The starting design is a 63-residue helical minibinder that lies against a helical surface of a DUF309 domain-containing protein from Prochlorococcus.

Target sequence: MGDEEIKKSFEENFLNALNLFNDQKWYEAHDAFEDIWNTLDGDERQIVQGIIQVSVSQFHLSKGNLNGATILMGEGLGRIKNRTYINLGIDLESFCKCLEDLLRKLQYKEDLNENDKPYLVRRVKNEF

Starting binder sequence: DFFMTLAERIARRIRRLKEEARAAGRFDEADIYLQALWRLDSIPDDDEAGLRRLEEYLERLER

Co-folded model of the target and the binder:
């Protein structure tokens, strides 16, 4: 497979996983991001693992497992927080702020609403 | 492929176990195997003793 085909396939797979995540299809999103994770190394691999942890956290939350969701959310945030300078075509800084607010609400058992759902924002500048 | 590394073999085993648990609706077990996959990722490929210890852990989970 040529380099252009690999790059195009990665971008398509990443967009698909991002859309599943943003549609709150938490388990499907984790599967899609796991496939991407398998192809990465270094800091990108660590960031994608963190995204998977957030997606699995939301899946458990949807099943009523508050303690499990809280642990996974904290681990996912911790994995991404020190790597927000890494360019994966998404706004990691805004994502982490969303996760910090959500984690606090989970820890204090506050009520959650639709505005608390994590969302991956694509960068507006020419990202690939 | 003539040969898989020990790490690749363990990864394949973990993914199979995770899928089996998921298909049976046992999501807590599937999550345990997902965590094992991340634990495998933290073990260097040349750390055979570490890889063998993870393999033994998987065997205990299956019992």

All structures and effects on binding described here are computed by a predictive model, and none is measured.

On binder helix 1, R15 hydrogen-bonds to target N38 and R22 rests on target Y27, while K18 hydrogen-bonds to target H30 and forms salt bridges with target D31 and E34. On helix 2, F27 lies against target Y27 and F59, and W38 sits among target W37, Q49, I52 and Q53. Binder L37 and D41 both touch target W37, and D41 also pairs with target R45. Each variant is made from and compared with the reference, the best design up to that point. Substitutions always refer to the binder.

The variant with R26E and W38L ranks lower than the starting design. Binder R26 is a loop residue without a persistent target contact, whereas W38 presents a broad ring to target W37 and its neighbours. Leucine may cover that patch less well here, but the model cannot place the variant reliably, and the charge reversal may also contribute.

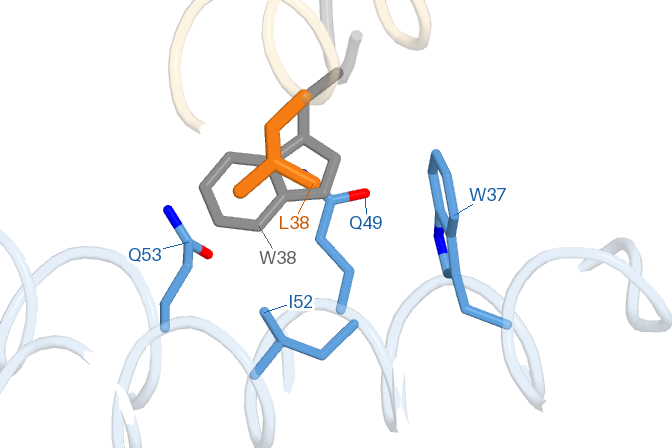
W38L beside target W37, Q49, I52 and Q53, with the old side chain in gray, the new one in orange and target residues in blue. These views use one predicted model apiece and draw its polar contacts as dashes; the description keeps to bonds found in a majority of the models.

Combining R22H with W38L is predicted to weaken binding. These substitutions shorten the side chain resting on target Y27 and remove the ring next to target W37. No dependable binding mode emerges, and the two effects cannot be separated.

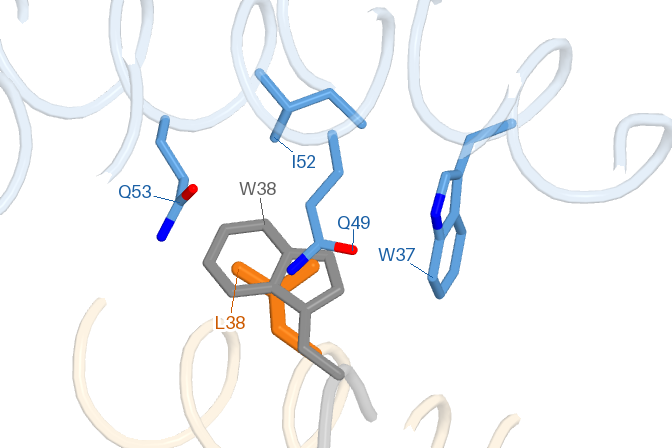
W38L with target W37, Q49, I52 and Q53.

With D31I and Q35L, predicted affinity decreases. Both original residues lie on helix 2 and only graze the target, D31 near target V56, H60 and L72, and Q35 near L72. The variant's placement is uncertain, but making both positions hydrophobic appears insufficient to improve this design.

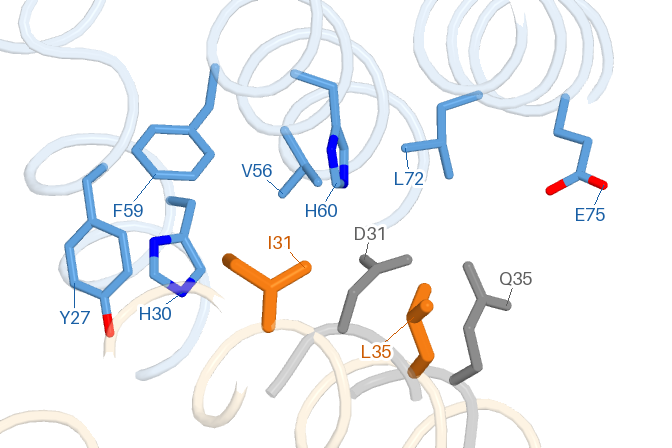
D31I and Q35L with target residues including V56, H60, L72 and E75.

W38L alone is predicted to be deleterious. Without the tryptophan against target W37, Q49, I52 and Q53, the model finds no convincing arrangement of the complex. The starting interface therefore seems to depend on this large side chain, whose loss could account for both earlier results involving W38L.

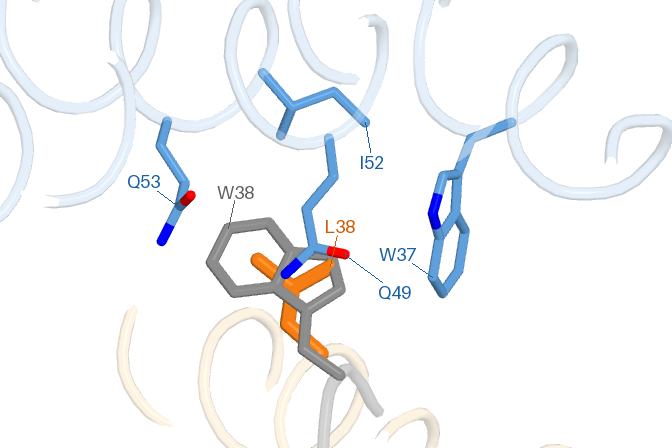
The single substitution W38L near target W37, Q49, I52 and Q53.

A30L is predicted to strengthen binding. Alanine at this helix 2 position scarcely reaches target Y27, while leucine contacts target Y27, H30 and V56, probably filling space that a methyl group leaves empty. Binder L34 also settles against target H30 and V56, and R15 gains a salt bridge to target E34, although L37 leaves target W37. The A30L variant becomes the reference.

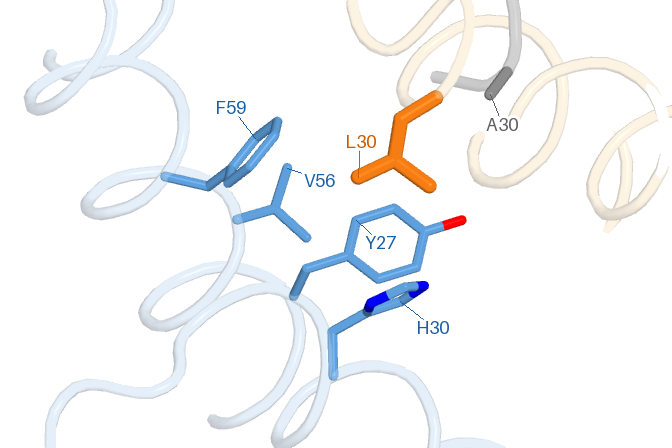
A30L with target Y27, H30, V56 and F59.

The variant with F27S and L34G is much less likely to bind, by the model. In the reference, F27 covers target F59 and L34 meets target H30 and V56. Serine and glycine offer little comparable surface, and glycine may also destabilize helix 2. Either could explain why no reliable complex is obtained.

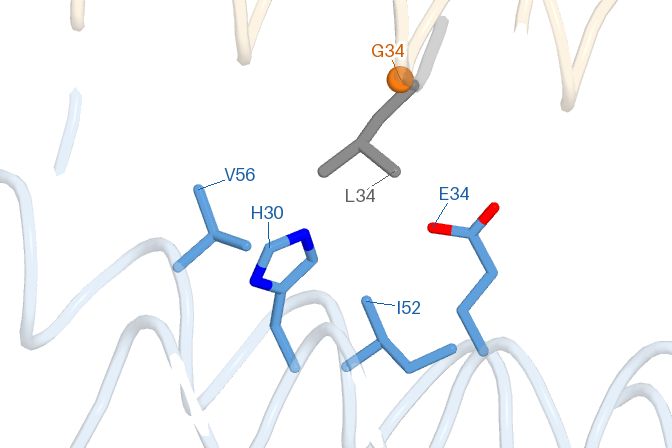
L34G, with the variant laid onto the earlier design's pose, near target H30, E34, I52 and V56.

F27V with D31K ranks far lower. Valine still touches target F59, and lysine stays against target H60 but lacks the hydrogen bond that binder D31 makes to it in the reference. Binder L37 regains target W37. The missing aromatic ring, the lost hydrogen bond and the added positive charge are all plausible causes.

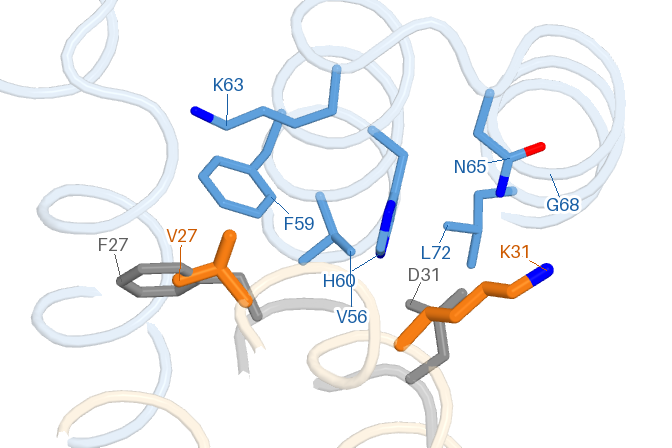
D31K and F27V with target residues including F59, H60, K63 and L72.

With R22H and L37I, predicted affinity increases. Histidine keeps the contact with target Y27 and adds F59, suggesting that a compact ring suits this aromatic patch. Isoleucine lies against target W37, whereas the reference leucine meets target E34. Binder R15 exchanges its hydrogen bond to target N38 for salt bridges to target D31 and D35, F27 gains target K63, and L30 loses target H30. Neither substitution is tested alone, and both pass into the new reference alongside A30L.

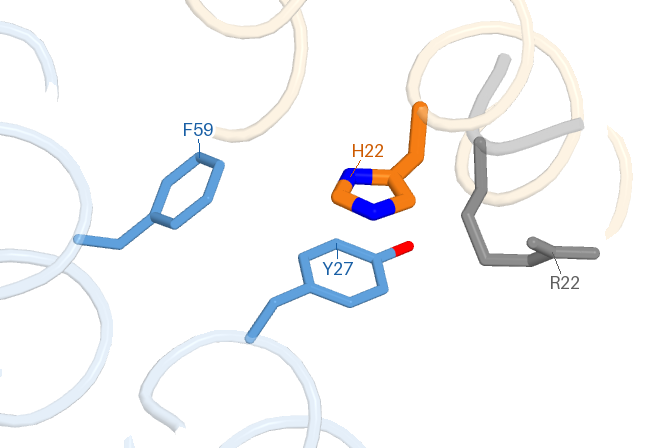
R22H with target Y27 and F59.

L30A together with D31I is predicted to weaken binding. Alanine retains only target Y27, giving up V56 and F59. Isoleucine leaves target H60, the aspartate's partner, for target Y27, H30, V56 and F59, roughly the site that leucine vacates. The binder shifts, and although H22 and F27 make new contacts with target Y27, H22 loses target F59 and R15 loses its bridges to target D31 and D35. Filling this site from position 31 seems to pull helix 1 out of register.

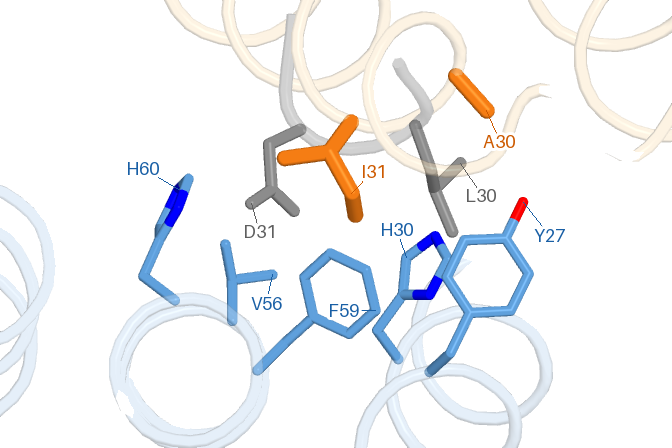
D31I and L30A, with the old binder laid onto the new pose, near target Y27, H30, V56, F59 and H60.

The pair F27K and W38L is predicted to be strongly deleterious. It removes aromatic rings from both ends of the helix 2 contact surface, one against target F59 and K63 and the other beside target W37. The resulting complex is too uncertain for its contacts to be read.

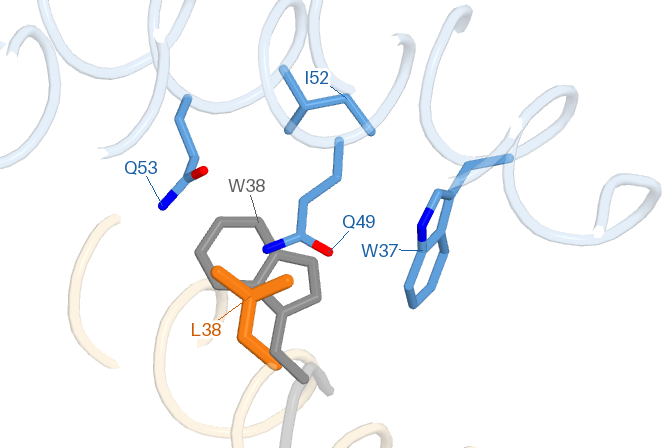
W38L next to target W37, Q49, I52 and Q53.

F27K alone also ranks far lower, so it needs no help from W38L to produce a large loss. The model gives no trustworthy placement, but lysine probably gives up ring packing on target F59 while bringing a like charge close to target K63.

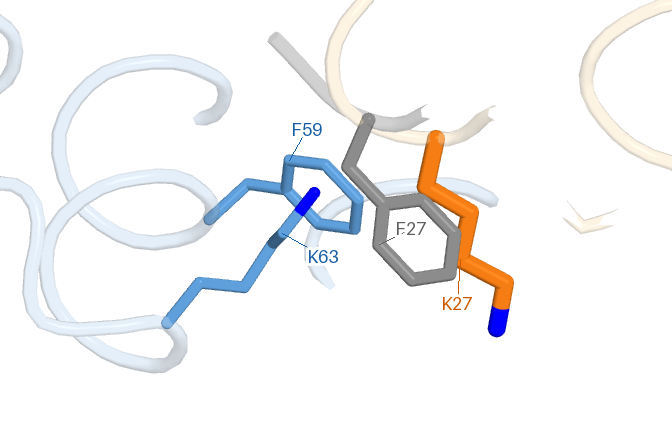
F27K with target F59 and K63.

With S42D and Y57K, predicted affinity decreases sharply. Neither position, on helices 2 and 3 respectively, has a lasting target contact before or after substitution. The contacts do not explain this result, though an effect on the binder's fold is possible.

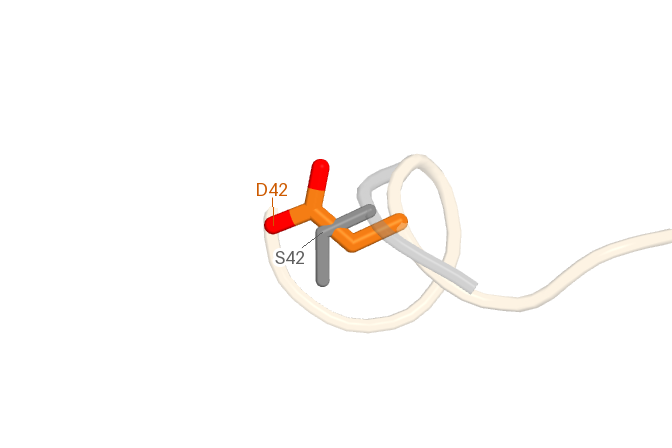
S42D, with no target residue close enough to be drawn.

The variant with Q35L and W38L is less likely to bind, by the model. Binder Q35 only brushes target E75, and its replacement finds no consistent partner. L38 keeps target Q49 but lacks the tryptophan's contacts with target W37, I52 and Q53. That thinner packing may outweigh the return of binder L30 to target H30.

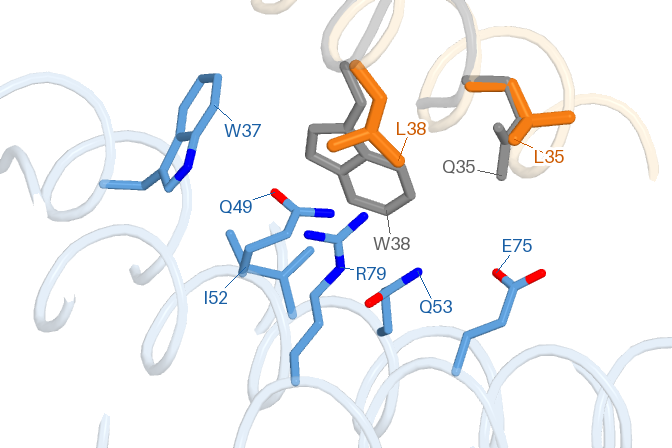
W38L and Q35L with target W37, Q49, I52, Q53, E75 and R79.

H22K with W38F is predicted to weaken binding greatly. A flexible cation replaces the ring against target Y27 and F59, and a smaller aromatic replaces the tryptophan beside target W37. The model does not settle on a binding mode, and the share of each substitution is unknown.

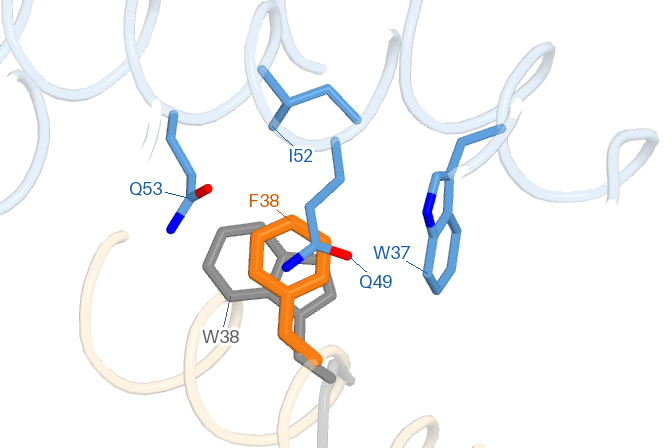
W38F with target W37, Q49, I52 and Q53.

K18D combined with W38S ranks far lower. Binder K18 pairs with target D31 and E34, so aspartate there is expected to turn attraction into repulsion. Serine also removes most of the nonpolar surface at position 38. Both explanations are inferences, since the variant cannot be positioned with confidence.

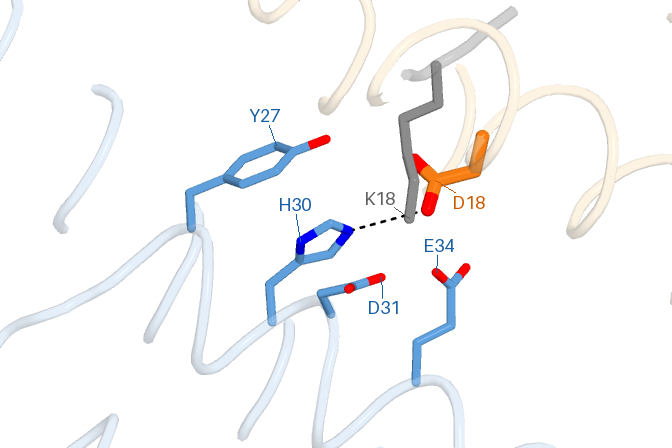
K18D with target Y27, H30, D31 and E34.

L30F and D31L together are predicted to be strongly deleterious. Phenylalanine touches target Y27 and H30 but loses V56 and F59, perhaps because its rigid ring fits less well than leucine. L31 meets target H60 and L72 without the aspartate's hydrogen bond, and binder K18 loses its salt bridge to target D31.

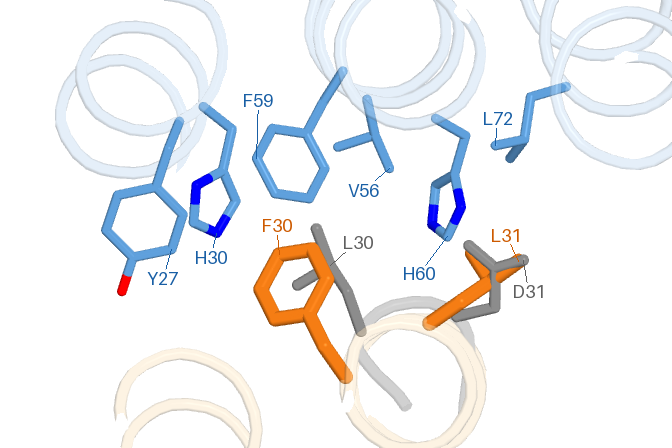
L30F and D31L with target Y27, H30, V56, F59, H60 and L72.

With H22N and I37K, predicted affinity decreases steeply. Asparagine removes the ring facing target Y27 and F59, and lysine puts a charge where isoleucine meets target W37. Both plausibly suit these aromatic surfaces poorly, although no reliable structure is available to show it.

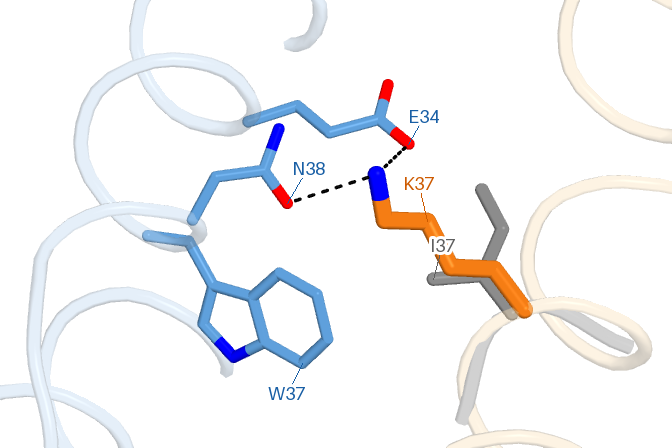
I37K with target E34, W37 and N38.

D31I with W38L is predicted to strengthen binding greatly. Isoleucine stays against target H60, now with a backbone hydrogen bond, and adds nonpolar contact with target L72. L38 loses target I52 but keeps W37, Q49 and Q53. Binder L30 regains target H30 and L34 gains target Q53 and L72, suggesting that helix 2 seats more snugly.

Both substitutions appear earlier in lower-ranking variants, so context evidently matters. Only here is I31 accompanied by L30, which may keep it directed toward target H60 and L72, and that added packing may make a smaller residue at 38 acceptable. Neither substitution can be credited alone, and both enter the reference.

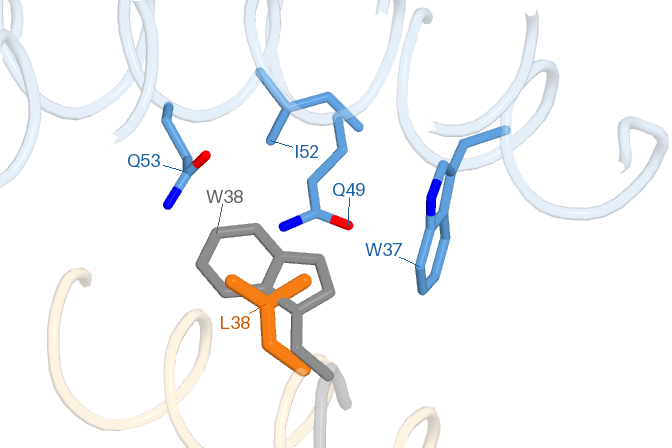
W38L among target W37, Q49, I52 and Q53.

The variant with R15Y and H22I is much less likely to bind, by the model. Tyrosine cannot reproduce the arginine's salt bridges to target D31, E34 and D35, and isoleucine removes the ring against target Y27 and F59. Either loss may be responsible, and the bound arrangement is unresolved.

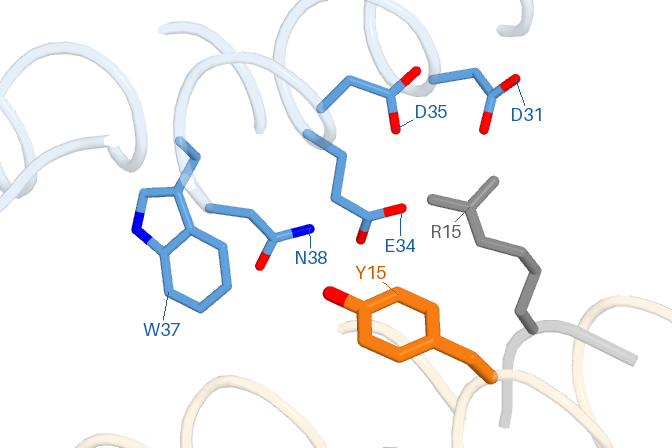
R15Y with target D31, E34, D35, W37 and N38.

The best design overall carries R22H, A30L, D31I, L37I and W38L. It ranks far higher than the starting design, and its interface is predicted with confidence.

Final binder sequence: DFFMTLAERIARRIRRLKEEAHAAGRFDELIIYLQAILRLDSIPDDDEAGLRRLEEYLERLER

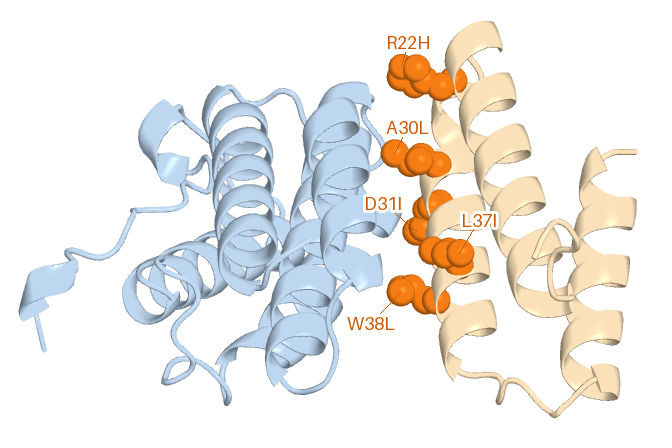
The whole final complex, with the target in pale blue, the binder in pale orange and side chains that differ from the start as orange spheres.

Against this target, the predictions favor positive charge on helix 1 beside a largely hydrophobic face on helix 2. Binder R15 and K18 complement the acidic patch of target D31, E34 and D35, while binder D41 pairs with target R45. Rings appear preferred at binder positions 22 and 27, with histidine against target Y27 and F59 and phenylalanine against target F59 and K63. Binder L30 has the clearest individual support, filling the site formed by target Y27, H30, V56 and F59. Medium-sized aliphatic residues complete the face, with I31 and L34 toward target L72 and I37 and L38 toward target W37.

Leucine at 38 is favored only in combination with I31 and the other retained substitutions, and tryptophan is preferred in the other settings tested. The predictions argue directly against lysine at 27. On the weaker evidence of paired substitutions, they also argue against removing the positive charges at 15 and 18, shrinking 27 or 34, placing phenylalanine at 30, and putting lysine at 22, 31 or 37.